# Nanobody substitutions against a Paenibacillus phospholipase

The target is a phospholipase from Paenibacillus.

Target sequence: MIVMEEKFALPSRSFNYLLALPDAHNQDSVEEWPLILFLHGINRRGDDISLIRDYGLCTRLQQENELPFLLLAPQCPGHSSWTDELEPIMLLLHDILERYNVDRKRVYLTGFSMGGHAAWYYAAHKPGLFAAVSPISGWFNPDQAELLKDVPIWAFHGDSDDVVPFERTHEMIEALKEHNPQVRFTPISGEGHRIMHHAYDQEEWIEWLLSHKHED

Starting nanobody: QVQLVESGGGLVQAGGSLRLSCAASGRSISTYDAGWFRQAPGKEREFVAVVMWNGGSTDYAHSVKGRFTISRDNAKNTVYLQMNSLKPEDTAVYYCAVGGPFGDPSSYYYWGQGTQVTVSS

Backbone model:
């Protein structure tokens, strides 16, 4: 993996992001690659990129194995939230899609905690953008489940989570039964809030994401 | 689908007390954070108090700390705000809200329609 740590410039501010490319990626090639957008939890906000470098999905970049996708991991500004940053993050995503050989039919979204909420929220507010979504220890309003009717979802939550109650994901899964036939839920028995490794360390999770592609 | 109905507002003299209630229906709110917000005429809605779902931790706006007490009764699906030593500047419409974690207003899913509190000098 070729790992870059950059700032994304906006008219009056900037924010950090990490971009990882497969070594085989070539901007001048016709070969297109899948991309995963990863959104971190509340404690990793700020302007110190080292807070996300060895965190969540980014920990896979320290392994010997090449990843079969681009990894985009923005850092939420301090005192902000991913919901407030929706449009800036969409600008970053589209900038990456223009600059690199990404298969626009294979863009995926995942996040943990605050980023788990953002995974639900971004998928609901940008229908058709993500080919699959994996919220980890997140929450969303179950009365808005219809907004998520067309996207494959694999959600994870610890059943002993004392930060974000398990019911936040369970109620979303129940509401989605009425709207979405492509929903998968993995409760993690006996586990609390910090369960990203139960999703991100399993090859089935990567295979599941990459199995989804938009038709058009 | 949660409906929130506030009650217990009204006219009170400065130094007096009121107890607001927020009755929830539709489903249990026991695993939501619950809060009170207020809006005076011509002003933005502002945070007043929150009670967390886990362990019942509370937080208050500086302007009400020591005078107001938030509580909840999960068996009755109800949230309360005890308001003591009321001041004219406490005059506002008071809203109950419940939602996701961290006590952040942008995370609240459900809002009541409000109850008027008027404090006469």
């Amino acid at each position: 993996m070729i790992v870059m740590e950059e700032k994304f410039a906006l008219p009056s501010r900037s924010f950090n992001y990490l971009l990882a490319l497969p070594d085989a990626h070539n901007q001048d090639s016709v070969e297109e690659w899948p991309l995963i957008l990863f959104l971190h939890g509340i404690n990793r906000r700020g302007d110190d990129i080292s807070l996300i470098r060895d965190y969540g999905l980014c920990t896979r970049l320290q392994q010997e194995n090449e990843l079969p996708f681009l990894l985009l991991a923005p850092q939420c500004p301090g005192h902000s939230s991913w919901t407030d940053e929706l449009e800036p993050i969409m600008l970053l995503l589209h900038d990456i899609l223009e600059r690199y050989n990404v298969d626009r039919k294979r863009v995926y979204l995942t996040g943990f905690s605050m980023g788990g909420h953002a995974a639900w929220y971004y998928a609901a507010h940008k229908p058709g953008l993500f080919a699959a979504v994996s919220p980890i220890s997140g929450w969303f309003n179950p009365d808005q489940a219809e907004l998520l009717k067309d996207v494959p979802i694999w959600a994870f939550h610890g059943d002993s989570d004392d930060v974000v109650p398990f019911e936040r994901t369970h109620e979303m899964i129940e509401a989605l039964k009425e709207h979405n036939p492509q929903v998968r839920f993995t409760p993690i028995s006996g586990e609390g809030h910090r369960i990203m490794h139960h999703a991100y360390d399993q090859e089935e999770w990567i295979e599941w994401l990459l199995s989804h592609k938009h038709e058009d | 689908q949660v409906q929130l109905v506030e009650s217990g507002g009204g006219l009170v003299q400065a130094g007096g007390s009121l107890r607001l209630s927020c009755a929830a229906s539709g489903r249990s709110i026991s695993t939501y954070d619950a809060g009170w917000f207020r809006q005076a005429p011509g002003k933005e809605r502002e945070f007043v108090a929150v009670v967390m779902w886990n362990g019942g931790s509370t937080d208050y706006a500086h302007s009400v700390k020591g005078r107001f007490t938030i509580s909840r009764d999960n068996a009755k699906n109800t949230v309360y705000l005890q308001m003591n030593s009321l001041k004219p500047e406490d005059t506002a419409v008071y809203y109950c809200a419940v939602g996701g974690p961290f006590g952040d207003p942008s995370s609240y899913y459900y809002w009541g329609q409000g109850t008027q509190v008027t404090v006469s000098s």

Every structure and outcome here is a computed prediction, with no binding measurements behind it.

## 1. W53Y

Due to W53Y, the predicted interaction is weaker than in the starting design, which remains the reference. In the binder's CDR2, Trp53 rests against target Asp162 and Pro165. The smaller tyrosine may cover that patch less well, but the mutant cannot be placed reliably enough to check.

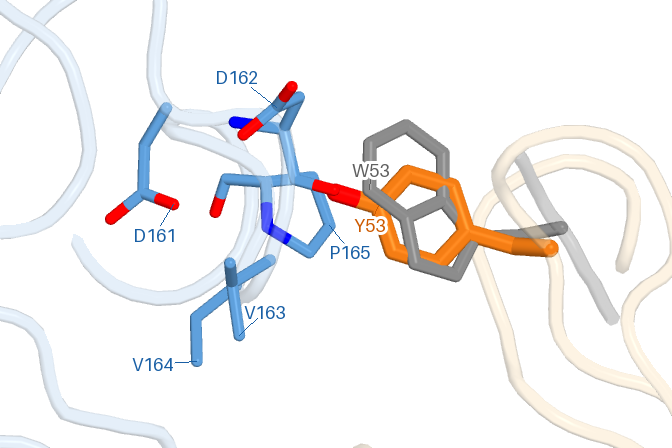
W53Y near target Asp162 and Pro165, with the old side chain gray, the new one orange and target residues blue. Each close-up shows one of several predicted models, with close polar atoms joined by dashes; the text goes by what most predictions agree on, which may be fewer bonds.

## 2. T31S/N54L/P101L

For binding to the target, T31S/N54L/P101L is predicted to be harmful and is dropped. In CDR1, Thr31 hydrogen-bonds to target Arg168 and touches Pro165 and Glu167, whereas serine makes only glancing contact. In CDR2, Leu54 replaces a hydrogen bond to the target's Asp162 backbone with packing. In CDR3, Leu101 keeps proline's target partners, Trp139 and Val164. The lost hydrogen bonds may outweigh new ones elsewhere, though no single substitution can be blamed.

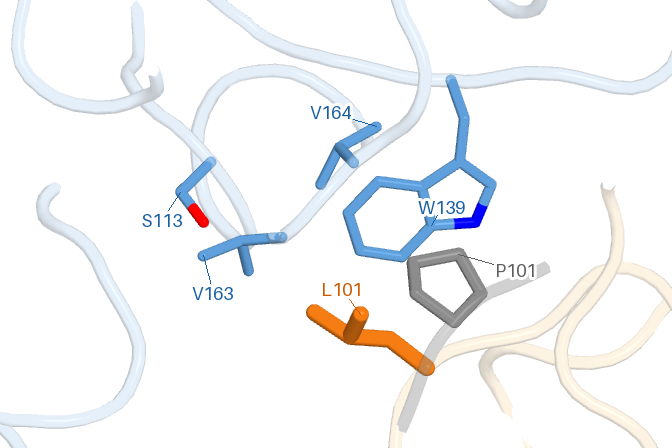
P101L beside target Trp139, Val163 and Val164.

## 3. D104L

With D104L in place, the binder is predicted to outbind the reference, so the substitution is carried forward. Asp104 in CDR3 has no stable target contact, while leucine brushes target Ser81 and Met114. That contact is light, so the gain may also come from removing a charge beside a partly nonpolar surface.

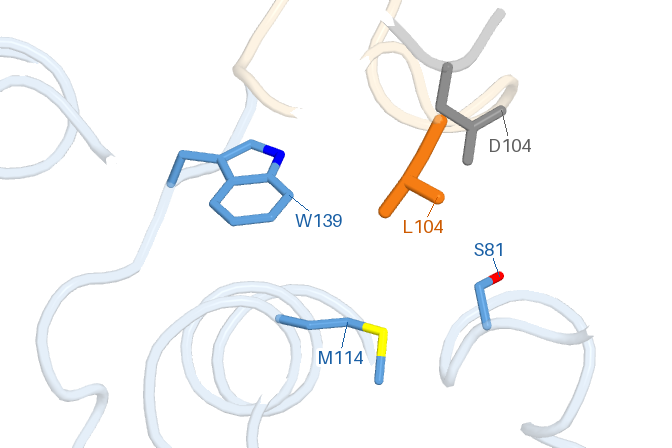
D104L with target Ser81, Met114 and Trp139.

## 4. F102Y/S107D/Y110H

Predicted binding after F102Y/S107D/Y110H is sharply reduced, and the reference stands. Binder Phe102 sits among the target's hydrophobic Ile42, Trp139, Val163 and Val164. Binder Ser107 grazes Trp139, and binder Tyr110 hydrogen-bonds to target Asp143. Adding a hydroxyl and a charge near the hydrophobic patch could be costly, but the mutant has no dependable pose to confirm this.

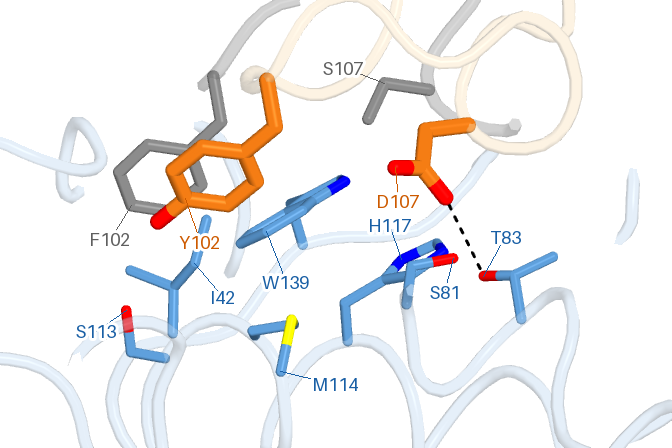
F102Y and S107D near target Ile42, His117 and Trp139.

## 5. T31S/G100A/S107V

The binder is modified through T31S/G100A/S107V, and its predicted affinity falls steeply, so the set is discarded. In the reference, Thr31 hydrogen-bonds to target Arg168, while binder Gly100 and Ser107 skim target Trp139. Serine removes threonine's methyl group, and alanine and valine add bulk where CDR3 may have little room. With the mutant's placement uncertain, the cause stays open.

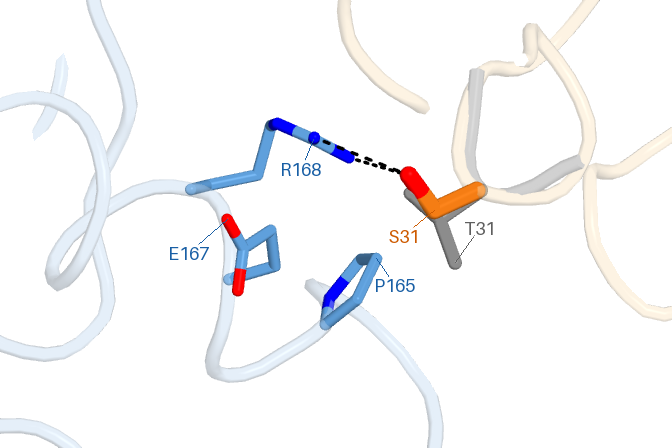
T31S beside target Pro165, Glu167 and Arg168.

## 6. P101F/F102G/S107T

Due to P101F/F102G/S107T, the modelled interaction is reinforced, and this mutant becomes the reference. The CDR3 aromatic ring effectively moves back one position: Phe101 now covers target Ile42, Trp139 and Val163, while binder Gly102 makes no lasting contact. Binder Thr107 lightly touches target Thr83, His117 and Trp139.

Hydrogen bonds rearrange too. The binder gains them from the Gly99 backbone to target Arg168 and from Ser106 to target Asp84, while losing those of its Thr31 and Asn54. Removing a proline and adding a glycine may let the loop settle better, but the credit belongs to the set.

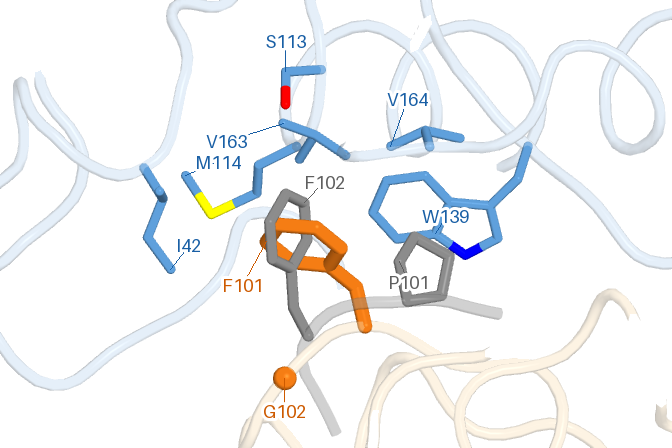
P101F and F102G against target Ile42, Trp139, Val163 and Val164.

## 7. G99W

For binding to the target, G99W is predicted to be very harmful and is rejected. Binder Gly99 reaches target Arg168 through a backbone hydrogen bond. The mutant finds no convincing pose, plausibly because a bulky indole cannot fit where the main chain approaches so closely.

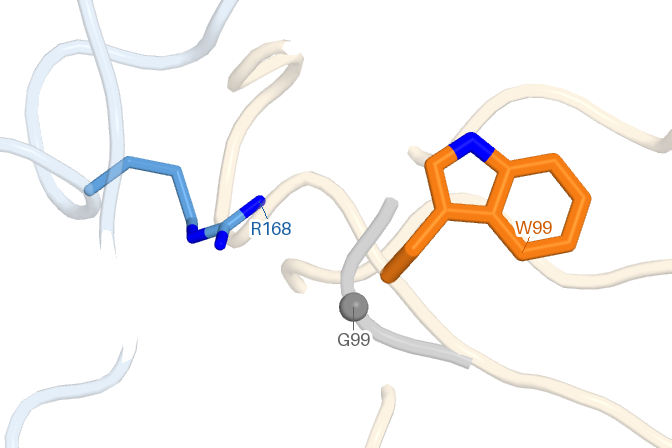
G99W laid onto the reference pose, beside target Arg168.

## 8. S106D

With S106D in place, the binder is expected to fall far short of the reference, so serine stays. Binder Ser106 hydrogen-bonds to target Ser81 and Asp84 and leans on Thr83. Aspartate keeps the Ser81 and Thr83 contacts but puts a negative charge beside Asp84. Trading a hydrogen bond for repulsion is the likely cause. The binder also loses its Gly99 hydrogen bond, and regaining those at Thr31 and Asn54 does not compensate.

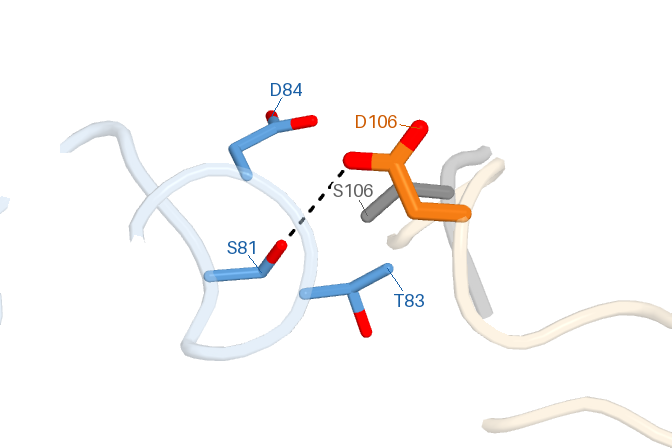
S106D with target Ser81, Thr83 and Asp84.

## 9. R27L/T31H/Y110H

Predicted binding after R27L/T31H/Y110H is essentially unchanged, and the reference is kept. The binder loses the salt bridge from Arg27 to target Asp143, and the Tyr110 hydrogen bonds to target Asn141 and Asp143 fade to slight contact. Binder His31 touches target Glu167 as threonine does. These polar links seem to contribute little, perhaps because water can replace them, although opposing effects could be cancelling.

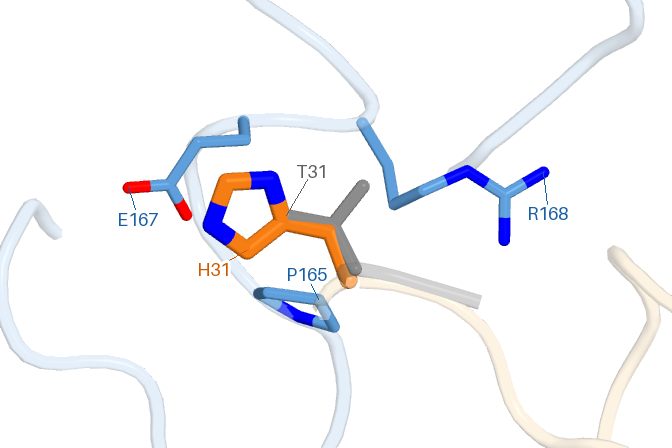
T31H near target Pro165, Glu167 and Arg168.

## 10. G100F/S106Y/T107D

G100F/S106Y/T107D modifies the binder, and its computed affinity drops heavily, so none of it is retained. Binder Phe100 gains packing against target Trp139, Val164, Pro165 and Arg168, but the pose shifts. Binder Tyr106 gives up serine's bonds to target Ser81 and Asp84 for a backbone bond to Asn141, and binder Asp107 has no steady partner. The binder's Gly99 bond and the contact from Phe101 to target Ile42 also disappear. The added bulk probably displaces the loop.

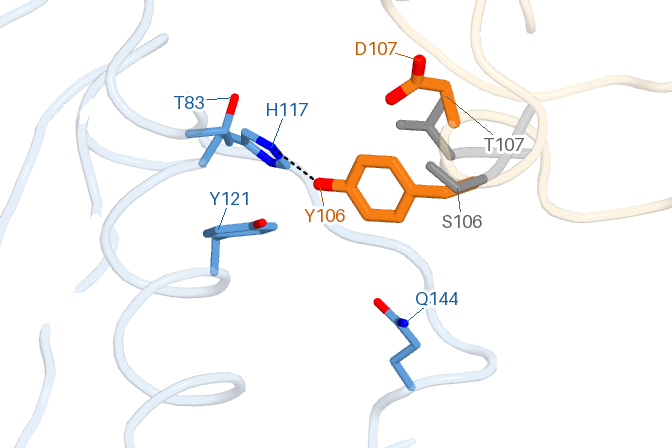
S106Y and T107D near target Thr83, His117, Tyr121 and Gln144, with the old binder laid onto the new pose.

## 11. Y109D

Under Y109D, the predicted interaction is about as strong as before, and the reference keeps tyrosine. Binder Tyr109 lies along target Trp139, Phe140 and Asn141 and hydrogen-bonds to His117. Aspartate retains only the Asn141 contact but forms a salt bridge with target Arg168, which may offset the lost packing.

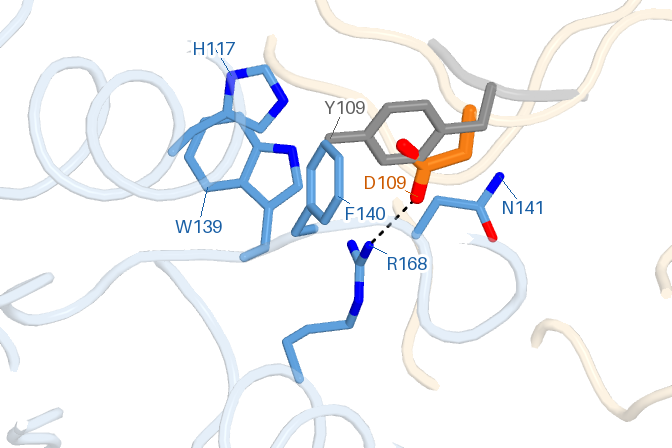
Y109D among target His117, Trp139, Phe140, Asn141 and Arg168.

## 12. N54Y/G99S/F101T

For binding to the target, N54Y/G99S/F101T is modelled as severely harmful and is set aside. Binder Asn54 only grazes target Asp162, but binder Gly99 bonds to target Arg168, and binder Phe101 covers the hydrophobic patch. Threonine is probably too small and polar to replace that ring, and serine may disturb the backbone at 99. No reliable pose emerges to separate these possibilities.

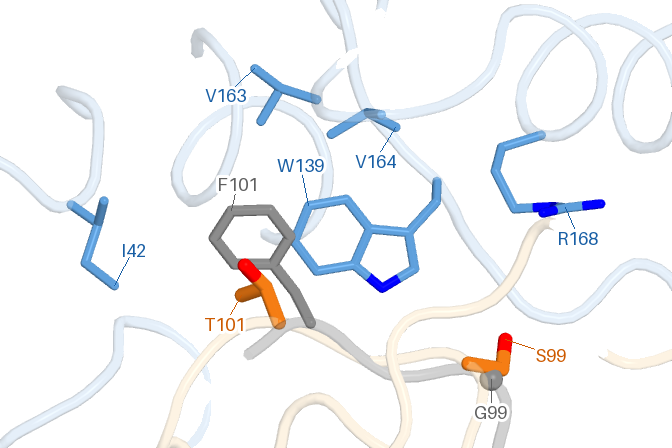
F101T and G99S with target Ile42, Trp139, Val163 and Arg168.

## 13. P105M

With P105M in place, the binder is predicted to outbind the reference and takes over that role. Neither proline nor methionine at this CDR3 position holds a target contact, so direct contacts do not explain the gain. Nearby, binder Leu104 settles onto target Ser81 and Met114. Binder Tyr32 gains packing with target Glu171, while binder Tyr109 leaves target Trp139. Releasing proline's backbone constraint may help its neighbours fit.

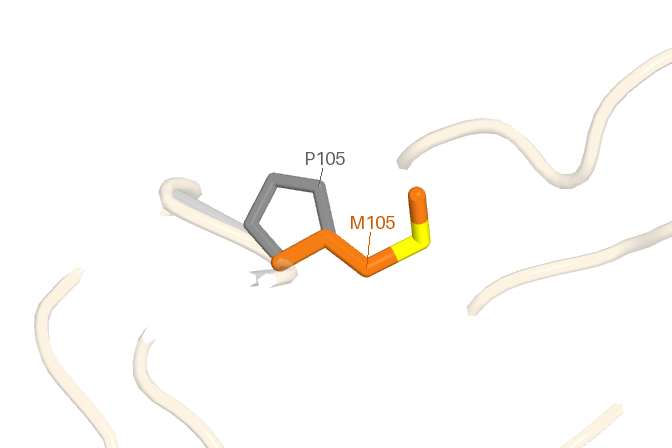
P105M, with no target residue close enough to be drawn.

## 14. Y32H/G100L/Y109I

Computed binding after Y32H/G100L/Y109I is greatly reduced, leaving the reference in place. Binder His32 loses tyrosine's contacts with target Glu171. Binder Ile109 still touches target Phe140 and Asn141 but loses the hydrogen bonds to Phe140 and Arg168. Binder Leu100 gains the same partners as phenylalanine in mutant 10, and again the neighbouring Gly99 loses its backbone hydrogen bonding. That recurrence suggests bulk at 100 is disruptive, though it is never tested alone.

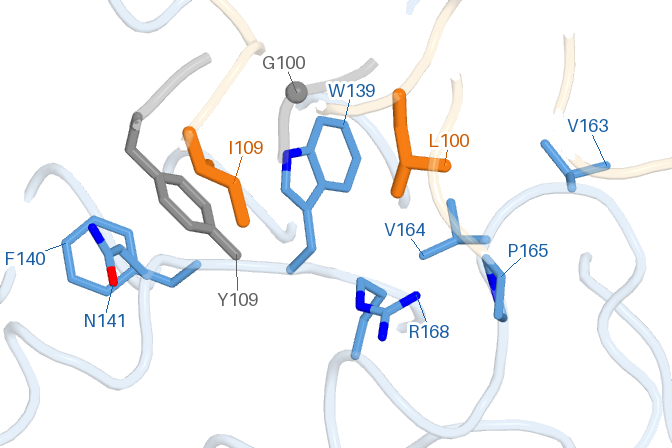
Y109I and G100L near target Trp139, Phe140, Val164 and Arg168.

## 15. L104D/T107S/Y109F

The binder is altered through L104D/T107S/Y109F, and its predicted affinity plunges, so the reference holds. Binder Leu104 nestles against target Ile42, Ser81 and Met114, and binder Thr107 against target His117 and Trp139. The mutant, which cannot be docked with confidence, puts a charge at 104 and removes a methyl at 107 and a hydroxyl at 109. Mutant 3 makes Asp104 a likely contributor.

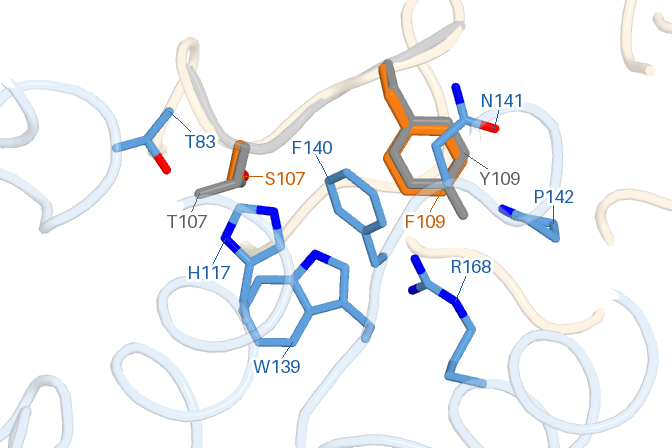
Y109F and T107S laid onto the reference pose, near target His117, Trp139, Phe140 and Arg168.

## The resulting design

The best design is mutant 13, which carries P101F/F102G/D104L/P105M/S107T, all in CDR3. It is predicted to bind far better than the start, with a confidently modelled interface.

Final sequence: QVQLVESGGGLVQAGGSLRLSCAASGRSISTYDAGWFRQAPGKEREFVAVVMWNGGSTDYAHSVKGRFTISRDNAKNTVYLQMNSLKPEDTAVYYCAVGGFGGLMSTYYYWGQGTQVTVSS

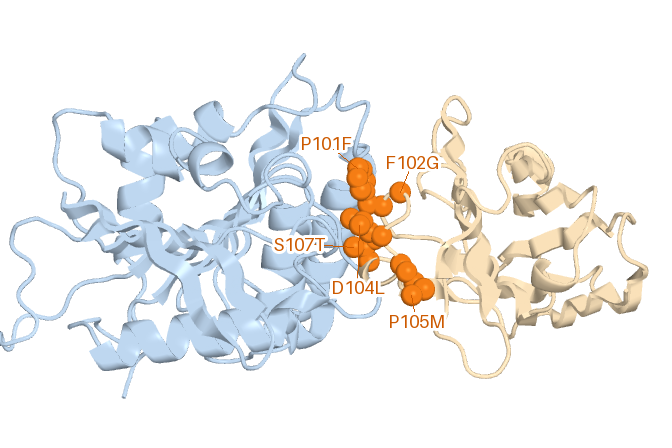
The final complex, with the target pale blue, the binder pale orange and side chains that differ from the start as orange spheres.

## What this target wants

The predictions favor hydrophobic CDR3 side chains over the target's nonpolar patch: Phe101 on target Ile42, Trp139, Val163 and Val164, and Leu104 on target Ile42 and Met114. They also favor a small hydrogen-bond donor at binder position 106, facing target Ser81 and Asp84, tryptophan at 53 against target Asp162 and Pro165, and methionine over proline at 105. Glycine at 99 lets the binder's backbone bond to target Trp139 and Arg168.

Supporting contacts run from binder Tyr32 to target Glu171, Thr107 to target His117, and Tyr109 to target Phe140, although aspartate is tolerated at 109 in an earlier reference. Polar links to target Asp143 look less important.

The predictions disfavor a negative charge at binder positions 104 and 106, bulk at 99 and tyrosine at 53. On the weaker evidence of combined substitutions, they also disfavor replacing Gly100 or removing the ring at 101.